Biochemist: The site on this acetyltransferase, a ribosomal protein N-acetylase, poses a mixed chemical problem: exposed backbone needs hydrogen-bond partners, hydrophobic side chains need cover, and charges of both signs lie around them.

The target is: MKIHIVTDRLLMRDMMDEDAQGMFAMDSDAEVHKFLGNKPIATLQEAQKIIASIKQQYIDNGIGRWAVVEKESGDFIGWSGFRLITDVVNERTQYYDLGYRFLKKYWGKGYASETAFASLNHGFKELDFKEIVGIADVAHTASNTILKKVGLIKRNEFIYDGTLHNFYSLSKEEWRENLNK

The starting minibinder, of 75 residues, is: GMTREEVVYLLNQLVEMLEENGYSNGVFKEILKELVIKEKDGEWTMRYADDPNDDDYEDTLKEIMREFKRRIEAA

In silico complex, binder last:
């Protein structure tokens, strides 16, 4: 188990097989999947496959989403961080996507924002990323607010998975300029 | 105080020591719940909640492991 990031309230670590119950609780919730094609999972085995896929991304790409742990309780609360996108999306490929997903009972605590800021700084400073991307369904107010808040810049809109999405990005140079403000 | 990177390093050292001694991830979870990990003005501290000491980097890890051993031996 490797710990990558610590924040005021949270710890971000490698996804582990023992996270399967928390992953299932999160991804079986239809409200969590509202802006993700409304395709909640039905079985623990599906959650185990998601974890296995993320662990394989660590091997293949050297990066993948991290489990988020609430320090006070020690509980798994969701995932956050980066995934390497190799498909063509908005005429782009081979980019790092900033994303997050939390169990509903942890919504409204600022955890998505806290991990997004920490991930952004870690990606540019420690991982030496040249660019960070985020996408969100235009109707997903909370996600769009967080991406803008952490400093990503809306570049265009595009159709993704049947609905209109905003494409955001930030270069390392733009990130450095923001630090100097 | 410590840097954020030093706190992350200490936490990974703790995990490694627990794994080398055959402890489960559940033990790390219980230790984490007893730690107070705070940042103020870019300086980080990590200590047991009931420990008044706010020592440097090397003393922090020694104190955490000493308290862990004490708790195991008392059980």
């Amino acid at each position: 188990m490797k710990i990558h990031i610590v924040t005021d309230r949270l710890l971000m670590r490698d996804m582990m097989d023992e996270d399967a119950q928390g992953m299932f609780a999160m991804d079986s919730d239809a409200e969590v999947h509202k802006f993700l094609g409304n395709k909640p999972i039905a079985t623990l085995q599906e959650a185990q496959k998601i974890i296995a896929s993320i662990k394989q991304q660590y091997i293949d790409n050297g990066i993948g989403r991290w489990a988020v742990v609430e320090k006070e309780s020690g509980d798994f609360i969701g995932w956050s961080g980066f995934r390497l996108i190799t498909d063509v999306v908005n005429e782009r490929t081979q980019y790092y996507d900033l994303g997050y997903r939390f169990l509903k009972k942890y919504w409204g605590k600022g955890y998505a924002s806290e991990t997004a800021f920490a991930s952004l700084n870690h990606g540019f400073k420690e991982l030496d990323f040249k660019e960070i991307v985020g996408i969100a369904d235009v109707a997903h107010t909370a996600s769009n607010t967080i991406l803008k808040k952490v400093g990503l810049i809306k570049r265009n809109e595009f159709i993704y998975d049947g609905t209109l999405h905003n494409f955001y990005s930030l270069s390392k140079e733009e990130w450095r300029e923001n630090l100097n403000k | 105080g410590m840097t954020r990177e030093e706190v992350v390093y200490l936490l990974n050292q703790l995990v490694e020591m627990l794994e080398e001694n055959g402890y489960s991830n559940g033990v790390f979870k219980e230790i984490l719940k007893e730690l107070v990990i705070k940042e103020k003005d870019g300086e980080w501290t990590m200590r047991y909640a009931d420990d008044p000491n706010d020592d440097d980097y090397e003393d922090t890890l020694k104190e955490i492991m000493r308290e862990f051993k004490r708790r195991i031996e008392a059980a």

Structural biologist: Every structure and outcome here is computed by a prediction model, with nothing measured in a lab.

Biochemist: The first step gives the binder aspartate in place of Glu5 and alanine in place of Lys33. How does that compare with the parent, the best design so far?

Structural biologist: Predicted affinity decreases. Lys33, on the second helix, rests against target Ser73, whereas alanine only grazes that loop. Aspartate, on the first helix, still holds a negative charge near target Glu126. Lost packing may be the cost, though either edit could contribute.

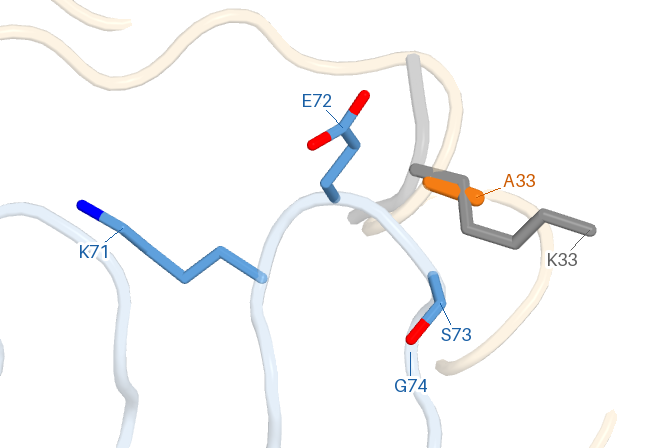
Alanine in place of Lys33, with the old side chain gray, the new one orange, and target Lys71 to Gly74 blue. The close-ups each come from a single predicted structure, whose polar contacts are dashed; the discussion ignores those that don't recur across predictions.

Biochemist: What about lysine in place of Arg4 and glutamine in place of Val8?

Structural biologist: The pair is expected to hurt badly. Val8 lies across target Ile3 to Val6. Glutamine hydrogen-bonds to the target's His4 backbone but packs only against Val6, suggesting that a polar group poorly replaces hydrophobic cover. Position 4 stays marginal, and binder Ile37 loses its backbone bond to target Lys71.

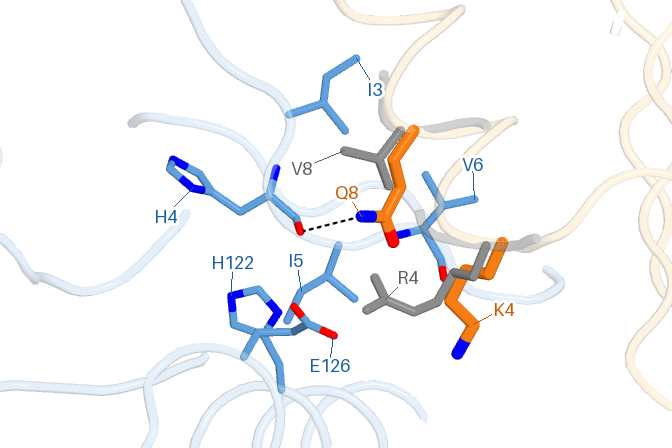
Glutamine in place of Val8 and lysine in place of Arg4, with target Ile3 to Val6, His122 and Glu126.

Biochemist: And leucine in place of Ile31, with isoleucine in place of Lys69?

Structural biologist: Predicted affinity falls sharply, and the binder has no reliable placement. Neither original residue, on the second and third helices respectively, steadily touches the target, so contacts don't explain this.

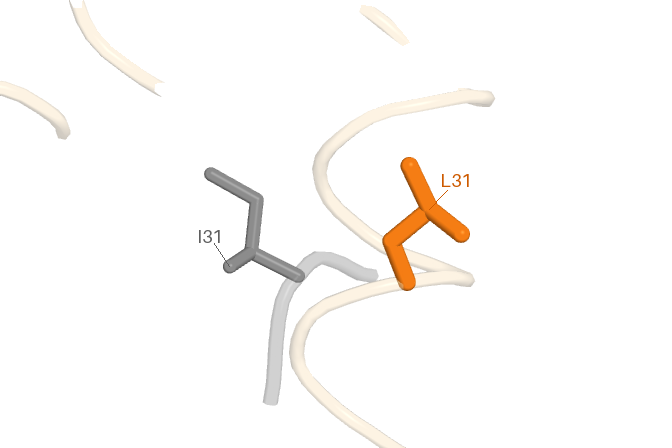
Leucine in place of Ile31, laid onto the parent's pose, with no target residue close enough to draw.

Biochemist: Next comes tyrosine in place of Arg4 and glutamine in place of Glu6.

Structural biologist: This is predicted to be advantageous and becomes the parent. Where arginine only brushes the target, tyrosine packs against target Val6 and hydrogen-bonds to its backbone, plausibly suiting a strand that offers both kinds of contact. Binder Phe28 gains target Leu11, while binder Val7 and Val8 lose some packing. Position 6 makes no lasting contact, but its effect can't be separated.

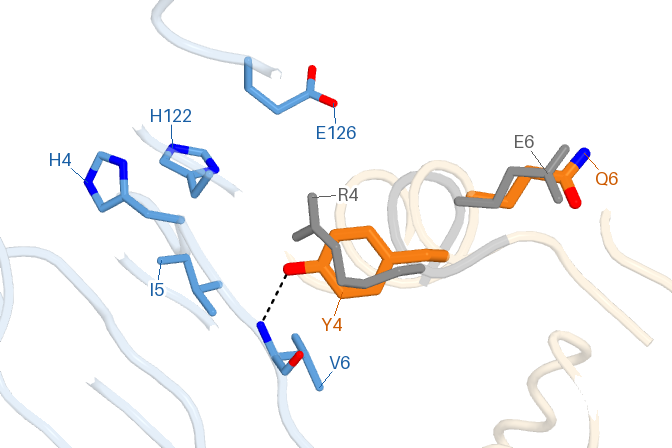
Tyrosine in place of Arg4 and glutamine in place of Glu6, with target His4 to Val6, His122 and Glu126.

Biochemist: How about tryptophan in place of Asn12 and histidine in place of Asn25?

Structural biologist: They are predicted to be severely damaging, leaving no trustworthy complex. In the parent, Asn12 packs against target Ile3 and hydrogen-bonds to its backbone, while Asn25 touches target Met16 and bonds to Glu18. Rings may not fit where these small amides sit.

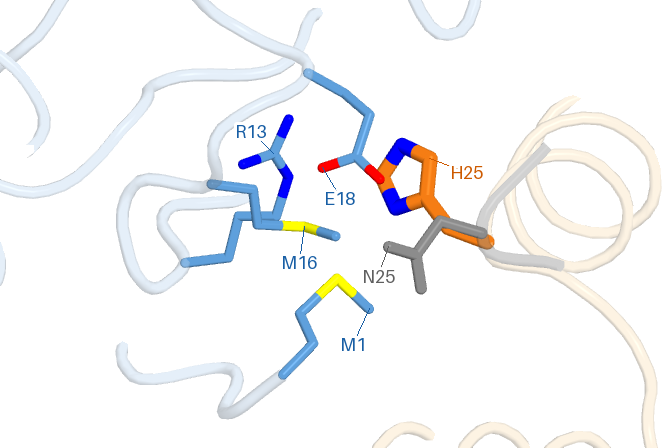
Histidine in place of Asn25, with target Met1, Arg13, Met16 and Glu18.

Biochemist: Alanine in place of Val15, and methionine in place of Leu32?

Structural biologist: Predicted affinity decreases greatly. Alanine scarcely reaches target Met1, which valine covers. Leu32 lies against target Leu11 and Lys71; methionine keeps only Leu11, which binder Phe28 now loses. Thinner hydrophobic packing is a likely cause.

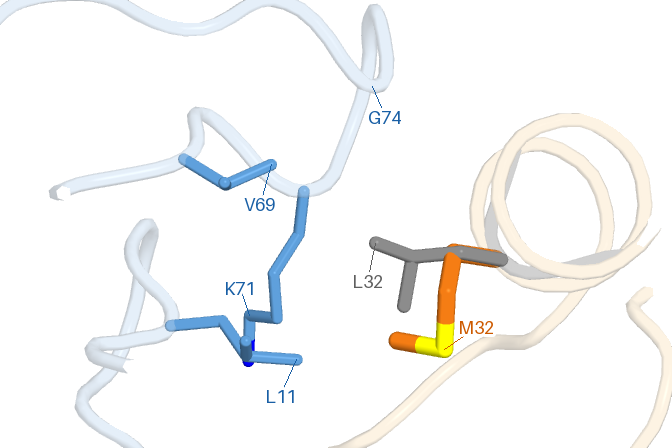
Methionine in place of Leu32, with target Leu11, Val69, Lys71 and Gly74.

Biochemist: What follows from aspartate in place of Asn12 and arginine in place of Lys33?

Structural biologist: A large loss of predicted affinity, with the binder's position uncertain. Aspartate resembles asparagine in shape, but its side chain cannot donate a hydrogen bond, which the target's Ile3 backbone may need. Arginine might also disturb the contact with target Ser73.

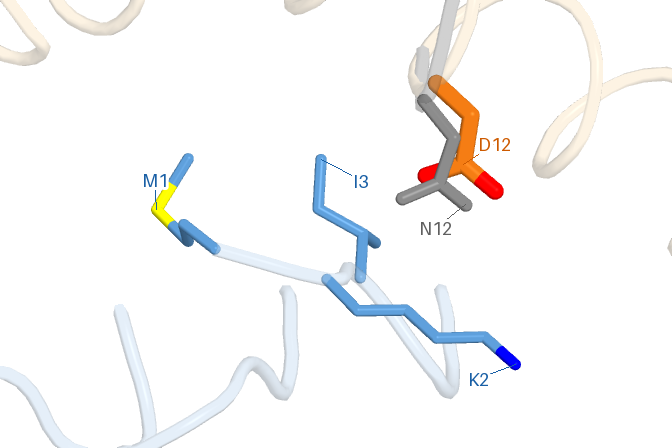
Aspartate in place of Asn12, laid onto the parent's pose, with target Met1, Lys2 and Ile3.

Biochemist: And tryptophan in place of Asn12, with serine in place of Lys29?

Structural biologist: That is expected to hurt greatly, and no dependable arrangement emerges. It removes both the amide bonded to target Ile3 and the lysine that touches target Gly74 and pairs with Asp75. Either loss could matter.

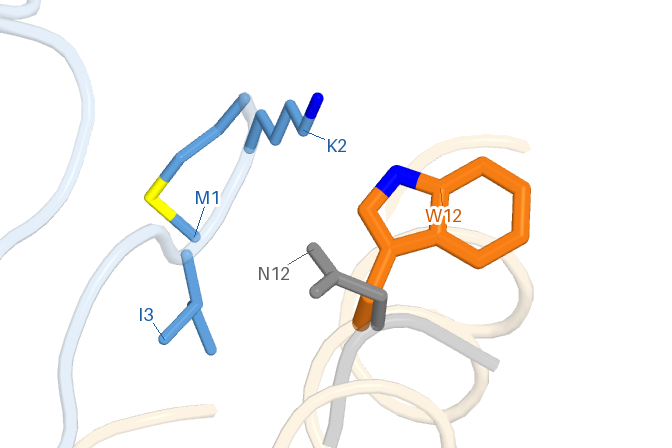
Tryptophan in place of Asn12, with target Met1, Lys2 and Ile3.

Biochemist: The next step has phenylalanine in place of Tyr4 and aspartate in place of Glu5.

Structural biologist: Predicted affinity goes down. Phenylalanine packs against target Ile5 and Val6, but the backbone hydrogen bond is gone, suggesting that tyrosine's hydroxyl is useful. Aspartate, still near target Glu126, may share the blame, and binder Glu39 now approaches another like charge, target Asp8.

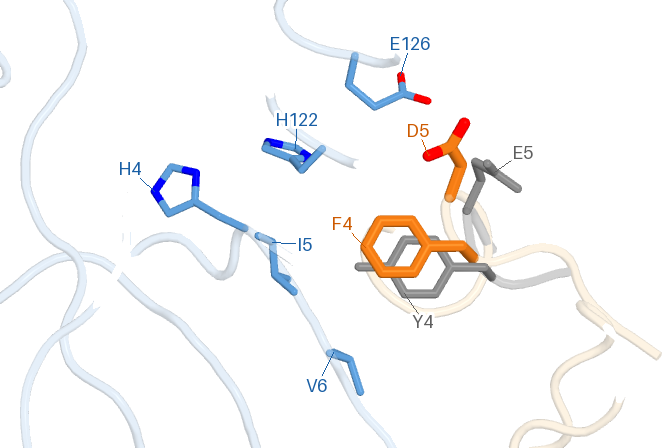
Phenylalanine in place of Tyr4 and aspartate in place of Glu5, with target His4 to Val6, His122 and Glu126.

Biochemist: What about isoleucine in place of Val8 and aspartate in place of Glu16?

Structural biologist: Predicted affinity increases, and both edits pass into the new parent. Val8 by now only skims the target strand; isoleucine, one carbon larger, settles against its Ile5 and Val6, probably filling spare room. Position 16 has no stable contact either way. Binder Lys29 also switches its salt bridge from target Asp75 to Glu18, nearing the like-charged Arg13, so the gain has no isolated cause.

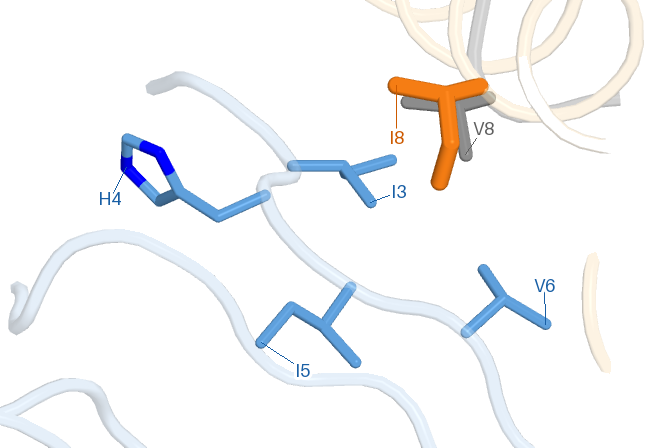
Isoleucine in place of Val8, with target Ile3 to Val6.

Biochemist: Then valine in place of Ile8, with glutamate in place of Val27?

Structural biologist: This is predicted to be damaging. Valine again hardly reaches the strand, supporting the case for isoleucine, though position 27 could act indirectly despite lacking a steady contact. Binder Glu5 loses a salt bridge to target Lys125, and binder Glu19 its bond to the target's Met1 backbone.

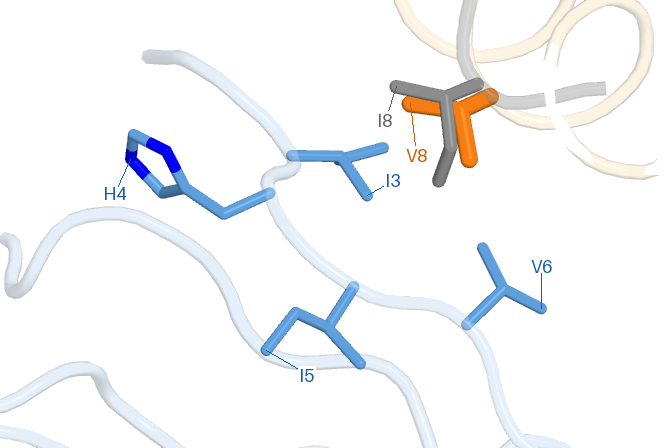
Valine in place of Ile8, with target Ile3 to Val6.

Biochemist: Leucine in place of Met2, and alanine in place of Val15?

Structural biologist: Predicted affinity drops steeply. Position 2, in a loop, engages the target in neither form, while alanine gives up valine's packing against target Met1. Both steps containing Ala15 fare badly, which implicates it without isolating it.

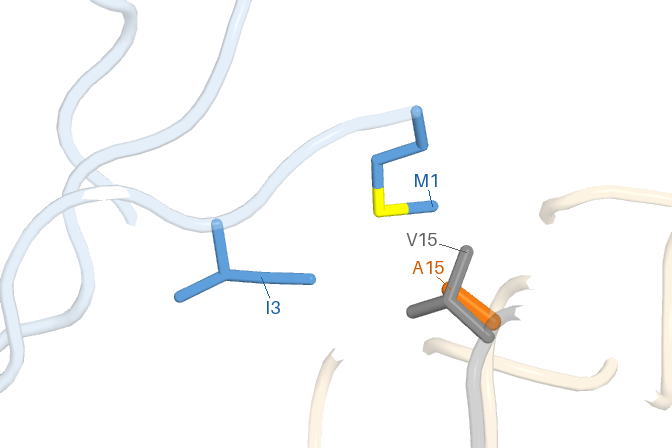
Alanine in place of Val15, with target Met1 and Ile3.

Biochemist: How do glutamine in place of Tyr4 and leucine in place of Ile31 fare?

Structural biologist: They are expected to hurt considerably. Glutamine keeps the hydrogen bond to the target's Val6 backbone but loses the packing, so the ring seems to matter too. However, Leu31, though without steady target contact, appears in an earlier large loss and may contribute.

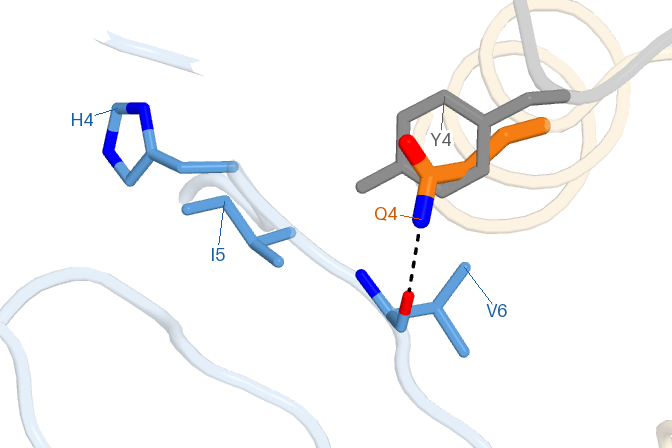
Glutamine in place of Tyr4, with target His4, Ile5 and Val6.

Biochemist: And alanine in place of Asn12, with leucine in place of Phe28?

Structural biologist: Predicted affinity is far lower, and the binder cannot be placed with confidence. Alanine lacks the amide that bonds to target Ile3, and leucine may be too small to span target Met1, Ile3 and Leu11 as phenylalanine does.

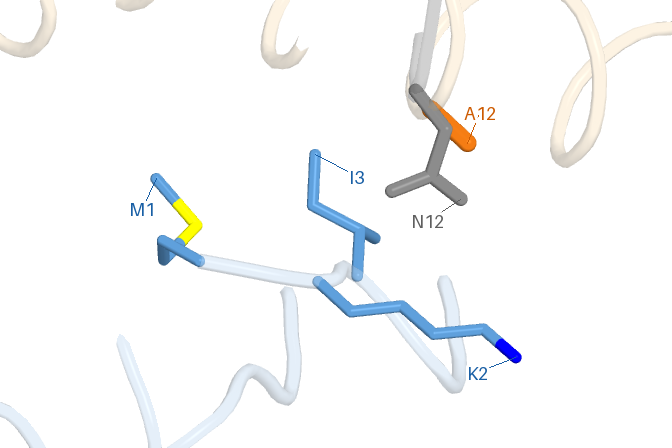
Alanine in place of Asn12, laid onto the parent's pose, with target Met1, Lys2 and Ile3.

Biochemist: What about lysine in place of Glu5 and threonine in place of Asn12?

Structural biologist: The pair is predicted to be highly damaging, again with no credible placement. Lysine would relieve repulsion from target Glu126 but forfeit the salt bridge to target Lys125. Threonine may be too short to reach the target's Ile3 backbone.

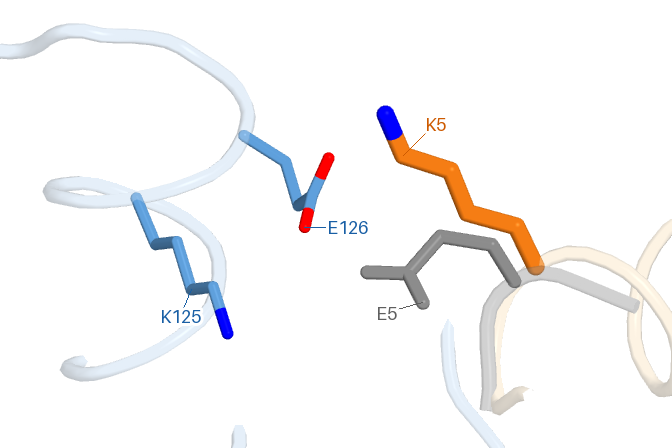
Lysine in place of Glu5, with target Lys125 and Glu126.

Biochemist: Which design is best overall?

Structural biologist: The one carrying Tyr4, Gln6, Ile8 and Asp16. Its predicted affinity is far above the starting design's, and its interface is confidently modelled.

Its sequence is: GMTYEQVIYLLNQLVDMLEENGYSNGVFKEILKELVIKEKDGEWTMRYADDPNDDDYEDTLKEIMREFKRRIEAA

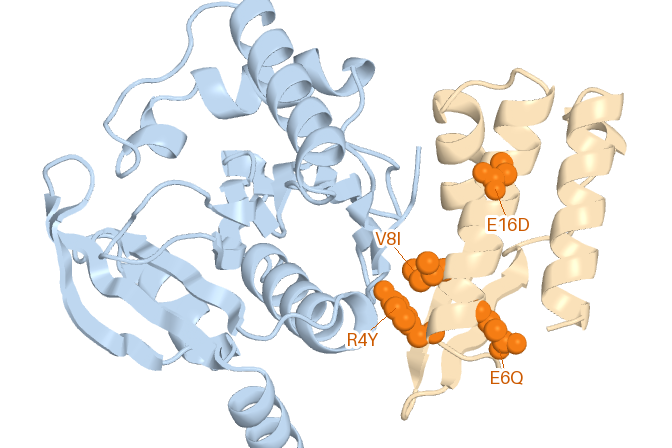
The whole final complex, target pale blue and binder pale orange, with side chains that differ from the start as orange spheres.

Biochemist: So what does this target want from a binder?

Structural biologist: The predictions favor a first helix that both covers the target's N-terminal stretch and hydrogen-bonds to its backbone. That means a ring with a hydroxyl at position 4, isoleucine at 8, asparagine's small amide at 12, and valine's bulk at 15, with Glu19 bonding to target Met1 and Glu5 pairing with target Lys125.

On the second helix, they favor keeping the hydrophobic Phe28 and Leu32 over target Leu11, and the polar Asn25 and positive Lys29 beside target Glu18. Binder Ile37 and Trp44 add contacts that no edit tests.

They disfavor shrinking the hydrophobic contacts, making position 8 polar, keeping only half of tyrosine's chemistry, putting leucine at 31, or replacing Asn12, which always accompanies a large predicted loss. Since the edits come in pairs, each single-residue preference remains an inference.